Side-chain requirements for a minibinder against a Pseudocercospora BTB domain-containing protein

An exposed strand poses a mixed chemical problem: its backbone offers hydrogen bonds, but a partner must also accommodate the polar and nonpolar side chains around it. The site considered here, on a BTB domain-containing protein from Pseudocercospora, is such a strand, flanked by a proline-rich loop and helical surfaces.

Target sequence: MQAFEVGPVGHVDRKPFRVHCHVLWERSDTFRPPAPPLNQRINLPDQNPDCFETYVQWLYHETFRFPAAVRDLPWDKKWRFIWECYFMGETLAEMTFCDALMDRIVKAATSEDQHGDGLTSTDAFWTNITELVDTAYRMTAPGSKARAFFVDIIVSYCTMEQIQEFRGVSSQCLFEVLKAFVALVDRSGTRPKLNEDACQLHRHAKLQNGQTCPSKREEDF

Starting minibinder, 66 residues: MFYLYIFVLTDADGNTSYLFLPADADSAEEARAAFAANRDRFQRTVREDYGPDTEIELLEVRPTRR

Co-folded model of the target and the binder:
């Protein structure tokens, strides 16, 4: 049995776990020989015990059983927990766990109910996703699959109304989203040309009834 | 959080355990240098959390993506 201590030292939420070594050897990307030896306690003070419990359940069953407190929560809080598990997996270099979670994340994001409504059609999803985007860009390197997911979901589903939630989100994310849309426009073969009538770019005050843009006034003779 | 520190902690009786902490660095060399430059801070934190006679040693810096 491999012993783990998960959560901040001295805090009430810190929790011990014991996992059979053969389960770790078979399923874990990080907690198997040759390093570290499995005969010593592993301290994970920066990790959430509830996320680690979810990981341990996955090690044994290859499925996700979230804590009871999470299972009955509104999807926006459940979604936040699932992503917290994903970021723990990235921190611990548990690539197989991350891939399994990503499958679940994509399935949740693309599923529709009997009325054709899905997770991405809700305002709560778009409000909640902005904090997750900032977390993902802070916690990951360029090229991460978490970043790719958020860019893809925004490009695929975000509406003009929902994009207003993104005004203050990571500029790196916004640039990647912009690049994705530019690529779509390039593939379409249809790109607007600059309007040769420069009036829209003039600094004159808003034109009022009967006023003509100075550059369009008739020349004397 | 591109790397993972793997530390060995040794108590006064010679018993060892592992401490895994995220390392926010652009390379393994940078993470190692950050630990070397801040060794006294890491040692103080470990002694506060795990006991006054606990010693810290850096075993490995592992990339978190493969």
């Amino acid at each position: 049995m491999q012993a783990f201590e998960v959560g901040p030292v001295g805090h009430v939420d810190r929790k011990p776990f014991r996992v059979h070594c053969h389960v770790l050897w078979e399923r874990s990307d990080t907690f198997r020989p040759p390093a570290p030896p499995l005969n010593q306690r592993i301290n994970l003070p920066d990790q959430n015990p509830d996320c680690f419990e979810t990981y341990v359940q996955w090690l044994y069953h290859e499925t996700f059983r979230f804590p009871a407190a999470v299972r009955d929560l509104p999807w926006d809080k459940k979604w936040r927990f699932i992503w917290e598990c994903y970021f723990m997996g990235e921190t611990l270099a548990e690539m197989t766990f991350c891939d399994a979670l990503m499958d679940r994340i994509v399935k949740a994001a693309t599923s529709e109910d009997q009325h054709g409504d899905g997770l991405t059609s809700t305002d709560a999803f778009w409000t909640n996703i902005t904090e997750l985007v900032d977390t993902a860009y802070r916690m990951t390197a360029p090229g991460s699959k978490a970043r790719a997911f958020f860019v893809d979901i925004i490009v695929s589903y975000c509406t003009m109304e929902q994009i207003q939630e993104f005004r203050g989100v990571s500029s790196q994310c916004l640039f990647e989203v912009l690049k994705a849309f530019v690529a779509l426009v390039d593939r379409s073969g249809t790109r607007p040309k600059l309007n040769e009538d420069a009036c829209q770019l003039h600094r004159h005050a808003k034109l009022q009834n009967g006023q003509t843009c100075p550059s369009k006034r008739e020349e004397d003779f | 959080m591109f790397y993972l520190y793997i530390f060995v902690l040794t108590d006064a009786d010679g018993n060892t355990s592992y401490l895994f902490l995220p390392a926010d660095a652009d390379s393994a060399e940078e993470a190692r240098a950050a630990f070397a430059a801040n060794r006294d801070r890491f040692q103080r934190t470990v002694r506060e959390d795990y006991g006054p006679d606990t010693e810290i040693e850096l075993l490995e810096v592992r990339p978190t993506r493969r």

The binder's second strand initially pairs with the backbone of target Arg41 and Asn43. All structures and binding outcomes described here are predictions, and none has been measured. Each variant is made from, and compared with, the best design so far, called the reference. Mutations always lie in the binder.

Variant 1. In p.Tyr18Asn/p.Arg62Lys, the original tyrosine lies on the pairing strand against target Pro36, Pro37, Gln40 and Ile42, while the third-strand arginine hydrogen-bonds to the backbone of target Thr30. The pair appears beneficial to predicted binding and is carried forward. Asn18 keeps the backbone pairing and the Ile42 contact, and Lys62 rests against target Thr30 and Ala93, although binder Ser17 loses its hydrogen bond to target Asn43. These contacts do not readily explain the gain, and neither mutation can be credited alone.

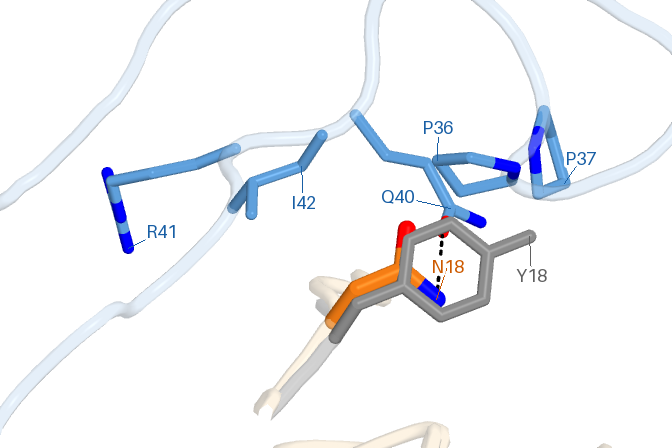
The p.Tyr18Asn site, with the old side chain in gray, the new in orange, and target Pro36, Pro37, Gln40, Arg41 and Ile42 in blue. Each close-up shows one of several predicted models, with close polar atoms joined by dashes; the discussion ignores those that don't recur across predictions.

Variant 2. The combination p.Asn18Tyr/p.Ile56Leu/p.Lys62Arg/p.Thr64Val reverses both preceding mutations and replaces Ile56, which has no stable target contact, and Thr64, a loop residue touching target Ala93. On evaluation, this binder is predicted to bind far more weakly than the reference. Tyr18 regains its packing and bonds to the backbone of target Pro37, while Arg62 bonds to the Thr30 backbone again. Leu56 and Val64 behave like their predecessors. The loss is consistent with a preference for Asn18, Lys62 or both, and shows that added contacts need not help.

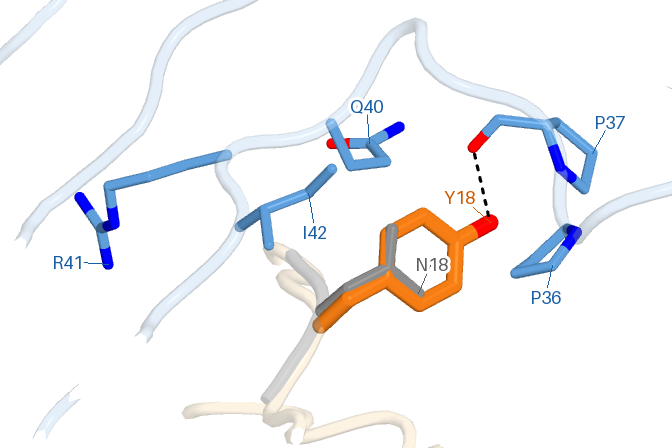
The p.Asn18Tyr site beside target Pro36, Pro37, Gln40 and Ile42.

Variant 3. Both mutations in p.Ser17Gln/p.Pro22Arg fall on the pairing strand, where Ser17 touches target Arg41 and Pro22 meets target Asp46 and Thr91. The modelled outcome for engagement of the target is an improvement, and this variant becomes the reference. Gln17 adds a hydrogen bond to target Asn43, while Arg22 lies against target Thr91 and Met139. Greater side-chain reach may help at either position.

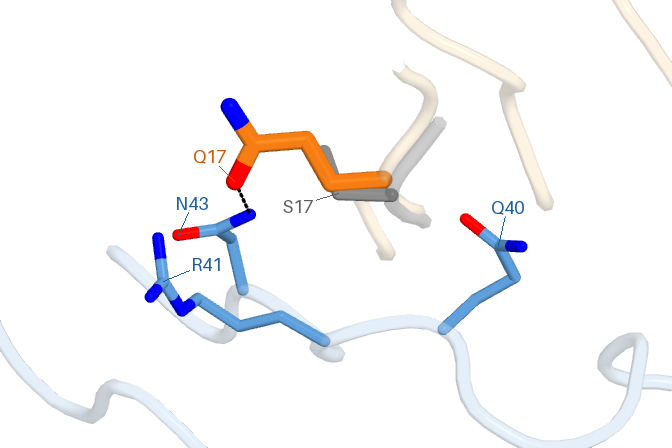
The p.Ser17Gln site with target Gln40, Arg41 and Asn43.

Variant 4. In p.Met1Gly/p.Phe2Gly/p.Phe20Leu/p.Leu59Tyr, the outgoing Met1 grazes target Ala141, and Phe2 touches target Glu90, Thr91 and Met139. Phe20, on the pairing strand, meets target Phe31, Pro36, Ile42 and Leu44, and third-strand Leu59 meets target Pro37. Next to the reference, this variant is predicted to bind better, and all four mutations are retained. The glycines make only marginal contact. Leu20 keeps the backbone pairing and the packing against Phe31, Ile42 and Leu44, while Tyr59 covers both prolines. Leucine may fit this hydrophobic patch more comfortably, but its contribution is not isolated.

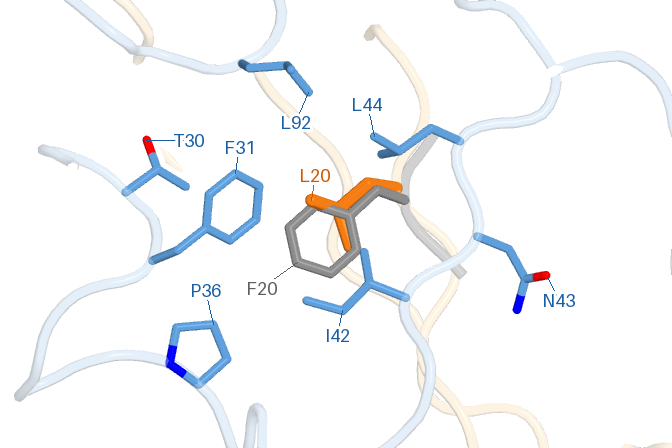
The p.Phe20Leu site among target Phe31, Pro36, Ile42 and Leu44.

Variant 5. The pair p.Tyr59Phe/p.Arg66Met alters the tyrosine on target Pro36 and Pro37 and the terminal arginine on target Met95. These mutations leave predicted affinity about the same, and the reference stands. Phe59 holds no stable contact and Met66 only brushes Met95, suggesting that neither original contact contributes much.

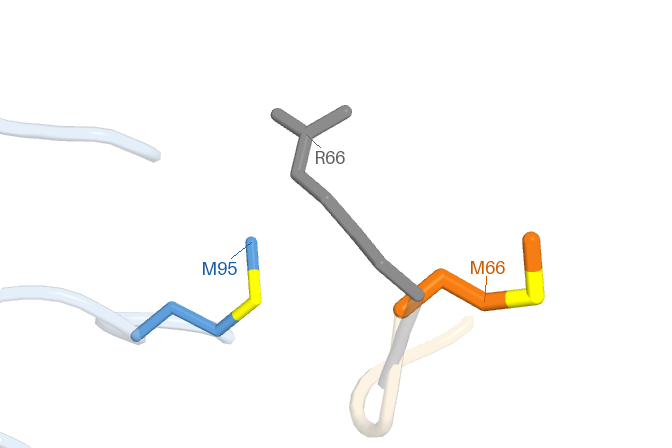
The p.Arg66Met site beside target Met95.

Variant 6. The set p.Gln17Arg/p.Leu19Ile/p.Leu20Glu/p.Arg66Gln centres on the pairing strand. In the reference, Gln17 hydrogen-bonds to target Arg41 and Asn43, Leu19 touches target Asn43 and Pro45, Leu20 occupies the hydrophobic patch, and Arg66 meets target Met95. The set appears severely detrimental to predicted binding. The binder can no longer be placed reliably, so new contacts cannot be assigned. Burying a glutamate among nonpolar residues is a plausible cause, although Arg17 might also repel target Arg41.

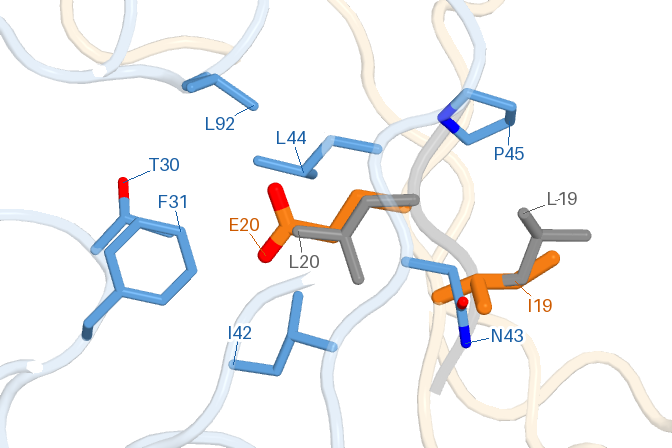
The p.Leu19Ile/p.Leu20Glu sites, laid onto the reference pose, with target Phe31, Ile42, Asn43, Leu44 and Pro45.

Variant 7. In p.Glu48Arg/p.Arg65His, the helical glutamate has no persistent target partner, and the loop arginine skims target Ala141 and Pro142. This binder is expected to bind about as strongly as the reference and is not retained. Neither new residue engages the target steadily, which probably explains why even a charge reversal is tolerated.

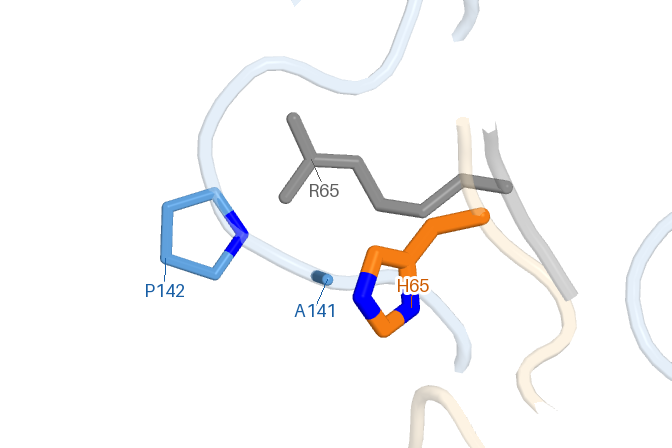
The p.Arg65His site with target Ala141 and Pro142.

Variant 8. The pair p.Leu4Phe/p.Gln17Ala replaces a first-strand leucine lying against target Thr91 and Leu92, together with the glutamine bonded to target Arg41 and Asn43. The computed outcome for engagement is a loss. Ala17 still touches Arg41 but cannot form side-chain hydrogen bonds. Phe4 shifts to target Thr30, and binder Lys62 loses its contacts with target Thr30 and Ala93. Either the missing bonds or crowding by the ring could be responsible.

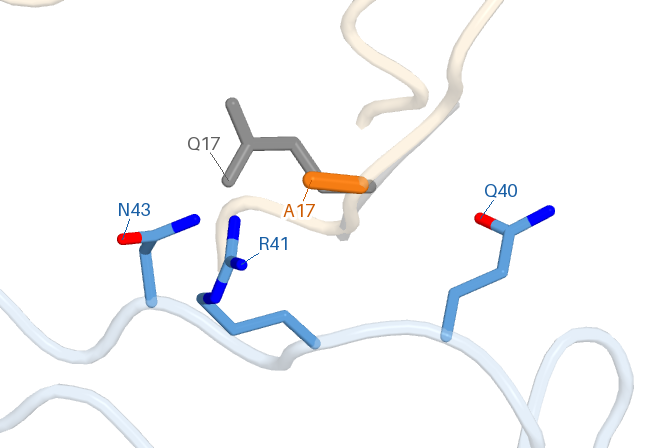
The p.Gln17Ala site with target Gln40, Arg41 and Asn43.

Variant 9. In p.Leu21Phe/p.Lys62Arg, the leucine of the pairing strand initially touches target Pro45, and the lysine target Thr30 and Ala93. Next to the reference, the variant is predicted to bind far worse. Phe21 meets target Asp46 instead, while Arg62 bonds to the Thr30 backbone and touches target Pro36. A carboxylate is probably a poorer partner than proline for a nonpolar side chain, and Arg62 again belongs to the less favored design, so both mutations are suspect.

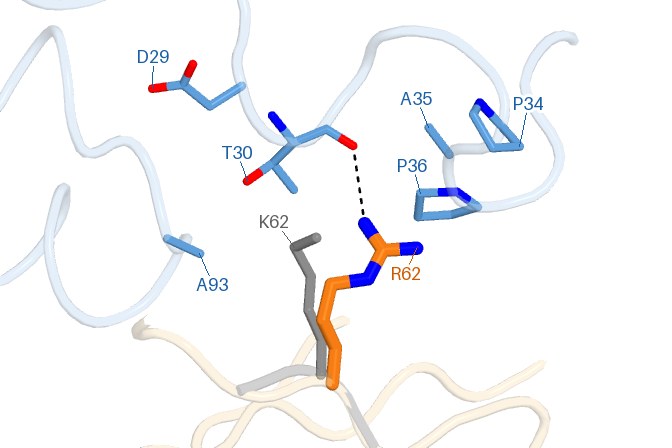
The p.Lys62Arg site near target Thr30, Pro36 and Ala93.

Variant 10. The pair p.Leu21Phe/p.Tyr50Trp again replaces the leucine on target Pro45, along with a helical tyrosine resting on target Val9 and Asn43. These mutations severely compromise predicted affinity. Trp50 keeps the tyrosine's partners, whereas Phe21 again moves to target Asp46. The recurrence strengthens the case against Phe21, though tryptophan's bulk may carry its own cost.

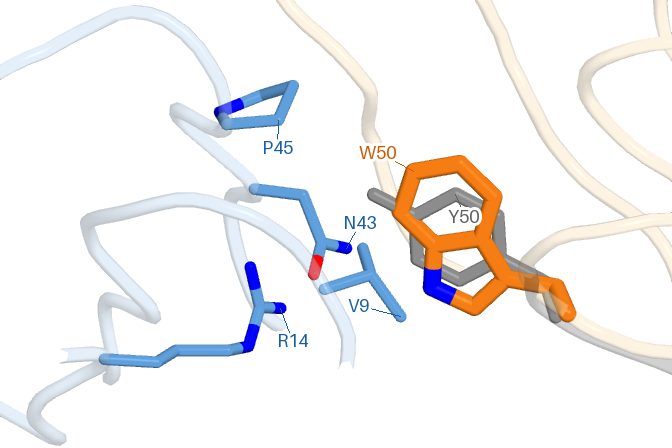
The p.Tyr50Trp site with target Val9, Arg14, Asn43 and Pro45.

Variant 11. In p.Gln17Thr/p.Thr64Val, the residues replaced are the glutamine bonded to target Arg41 and Asn43 and the threonine on target Ala93. The pair appears detrimental to modelled binding. Val64 extends its packing to target Glu90 and Thr91, but Thr17 touches Arg41 without forming either hydrogen bond. Threonine, though polar, is probably too short to stand in for glutamine.

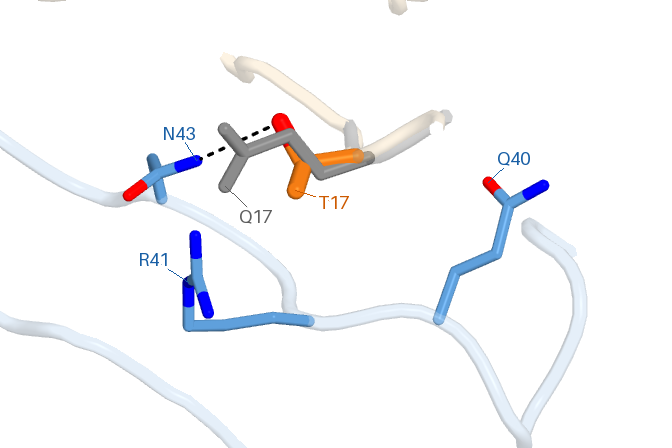
The p.Gln17Thr site beside target Gln40, Arg41 and Asn43.

Variant 12. The pair p.Tyr50Arg/p.Arg66Val removes the ring on target Val9 and Asn43 and the arginine on target Met95. This binder is predicted to bind much more weakly than the reference. Arg50 hydrogen-bonds to Asn43 but leaves Val9 and brings its positive charge close to target Arg14, while binder Gln17 loses its bond to target Arg41. Since Val66 still touches Met95, repulsion and lost packing at position 50 are the likelier explanation.

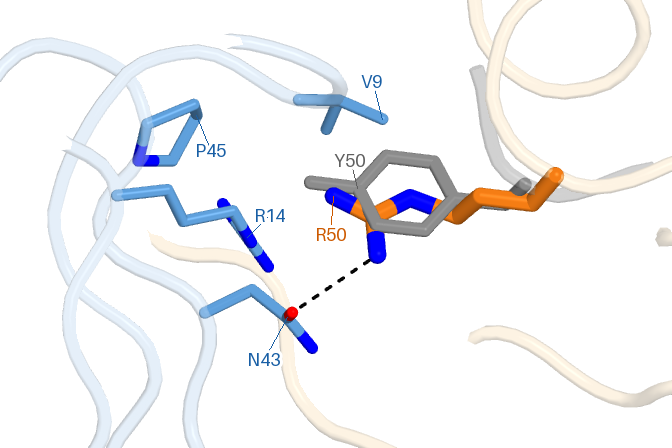
The p.Tyr50Arg site with target Val9, Arg14, Asn43 and Pro45.

Variant 13. In p.Leu20Asp/p.Arg22Tyr, the leucine starts against target Phe31, Ile42 and Leu44, and the arginine against target Thr91 and Met139. The predicted outcome for engagement is a large loss. No dependable bound arrangement emerges. As with glutamate in variant 6, the cost of stripping water from an acid at position 20 is a likely cause, although Tyr22 may contribute.

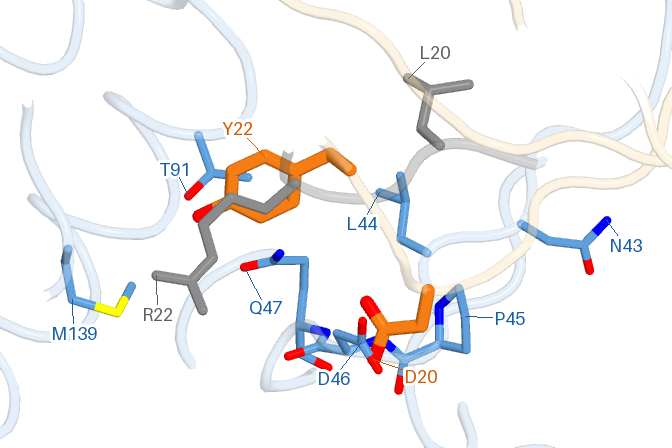
The p.Leu20Asp/p.Arg22Tyr sites, laid onto the reference pose, with target Leu44, Asp46, Thr91 and Met139.

Variant 14. The pair p.Tyr59Gly/p.Arg66Pro revisits the tyrosine on target Pro36 and Pro37 and the arginine on target Met95. Next to the reference, the variant is expected to bind about equally well, and it is not carried forward. Pro66 retains Met95, Gly59 makes no lasting contact, and binder Gln17 loses its bond to target Arg41. Both the ring and that bond therefore seem dispensable.

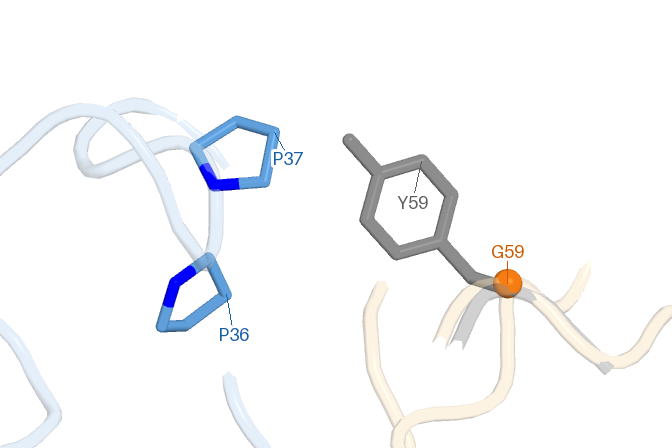
The p.Tyr59Gly site beside target Pro36 and Pro37.

Variant 15. The set p.Leu4Phe/p.Tyr59Ala/p.Lys62Pro/p.Arg65Gln replaces residues that touch, respectively, target Thr91 and Leu92, Pro36 and Pro37, Thr30 and Ala93, and, faintly, Ala141 and Pro142. The mutations compromise predicted affinity. Phe4 makes only glancing contacts, and Ala59 and Pro62 make no stable ones. Gln65 bonds to target Glu90, and binder Thr16 trades target Gln40 for Asn39. Because positions 59 and 65 tolerate other mutations, the loss plausibly arises from poorer packing at position 4 or from proline in the third strand.

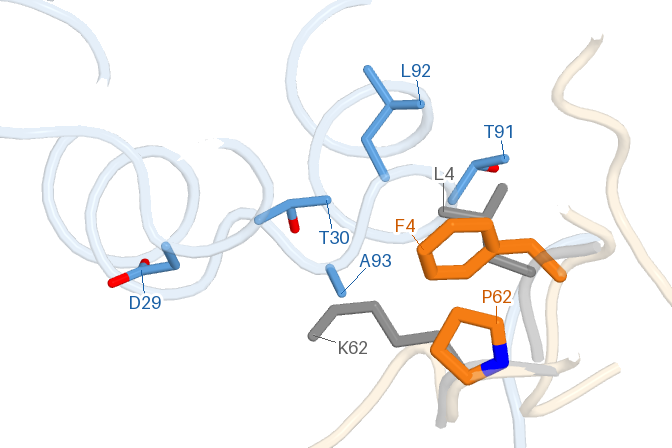
The p.Leu4Phe/p.Lys62Pro sites with target Thr30, Thr91, Leu92 and Ala93.

The best design overall is variant 4, which also carries the mutations of variants 1 and 3. Its interface is modelled with confidence, and it is predicted to bind far better than the starting design.

Final sequence: GGYLYIFVLTDADGNTQNLLLRADADSAEEARAAFAANRDRFQRTVREDYGPDTEIELYEVKPTRR

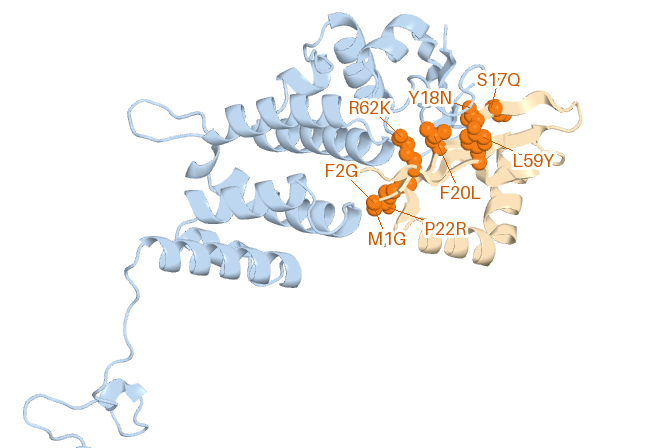
The final complex, with the target in pale blue, the binder in pale orange, and side chains that differ from the start as orange spheres.

The predictions favor a binder strand paired with target Arg41 and Asn43, although each side-chain preference is inferred from mutations made in combination. Along that strand they favor Gln17, long and polar enough to bond to target Asn43; a compact Asn18; a nonpolar Leu20 against target Phe31, Ile42 and Leu44; Leu21 on target Pro45; and Arg22 reaching target Thr91 and Met139. Around it, they favor Leu4 on target Thr91 and Leu92, Tyr50 on target Val9, and Lys62 on target Thr30 and Ala93. They disfavor acids at binder position 20, short side chains at 17, phenylalanine at 4 or 21, arginine or proline at 62, and positive charge near target Arg14. Binder positions 48, 59, 65 and 66 appear comparatively free to vary.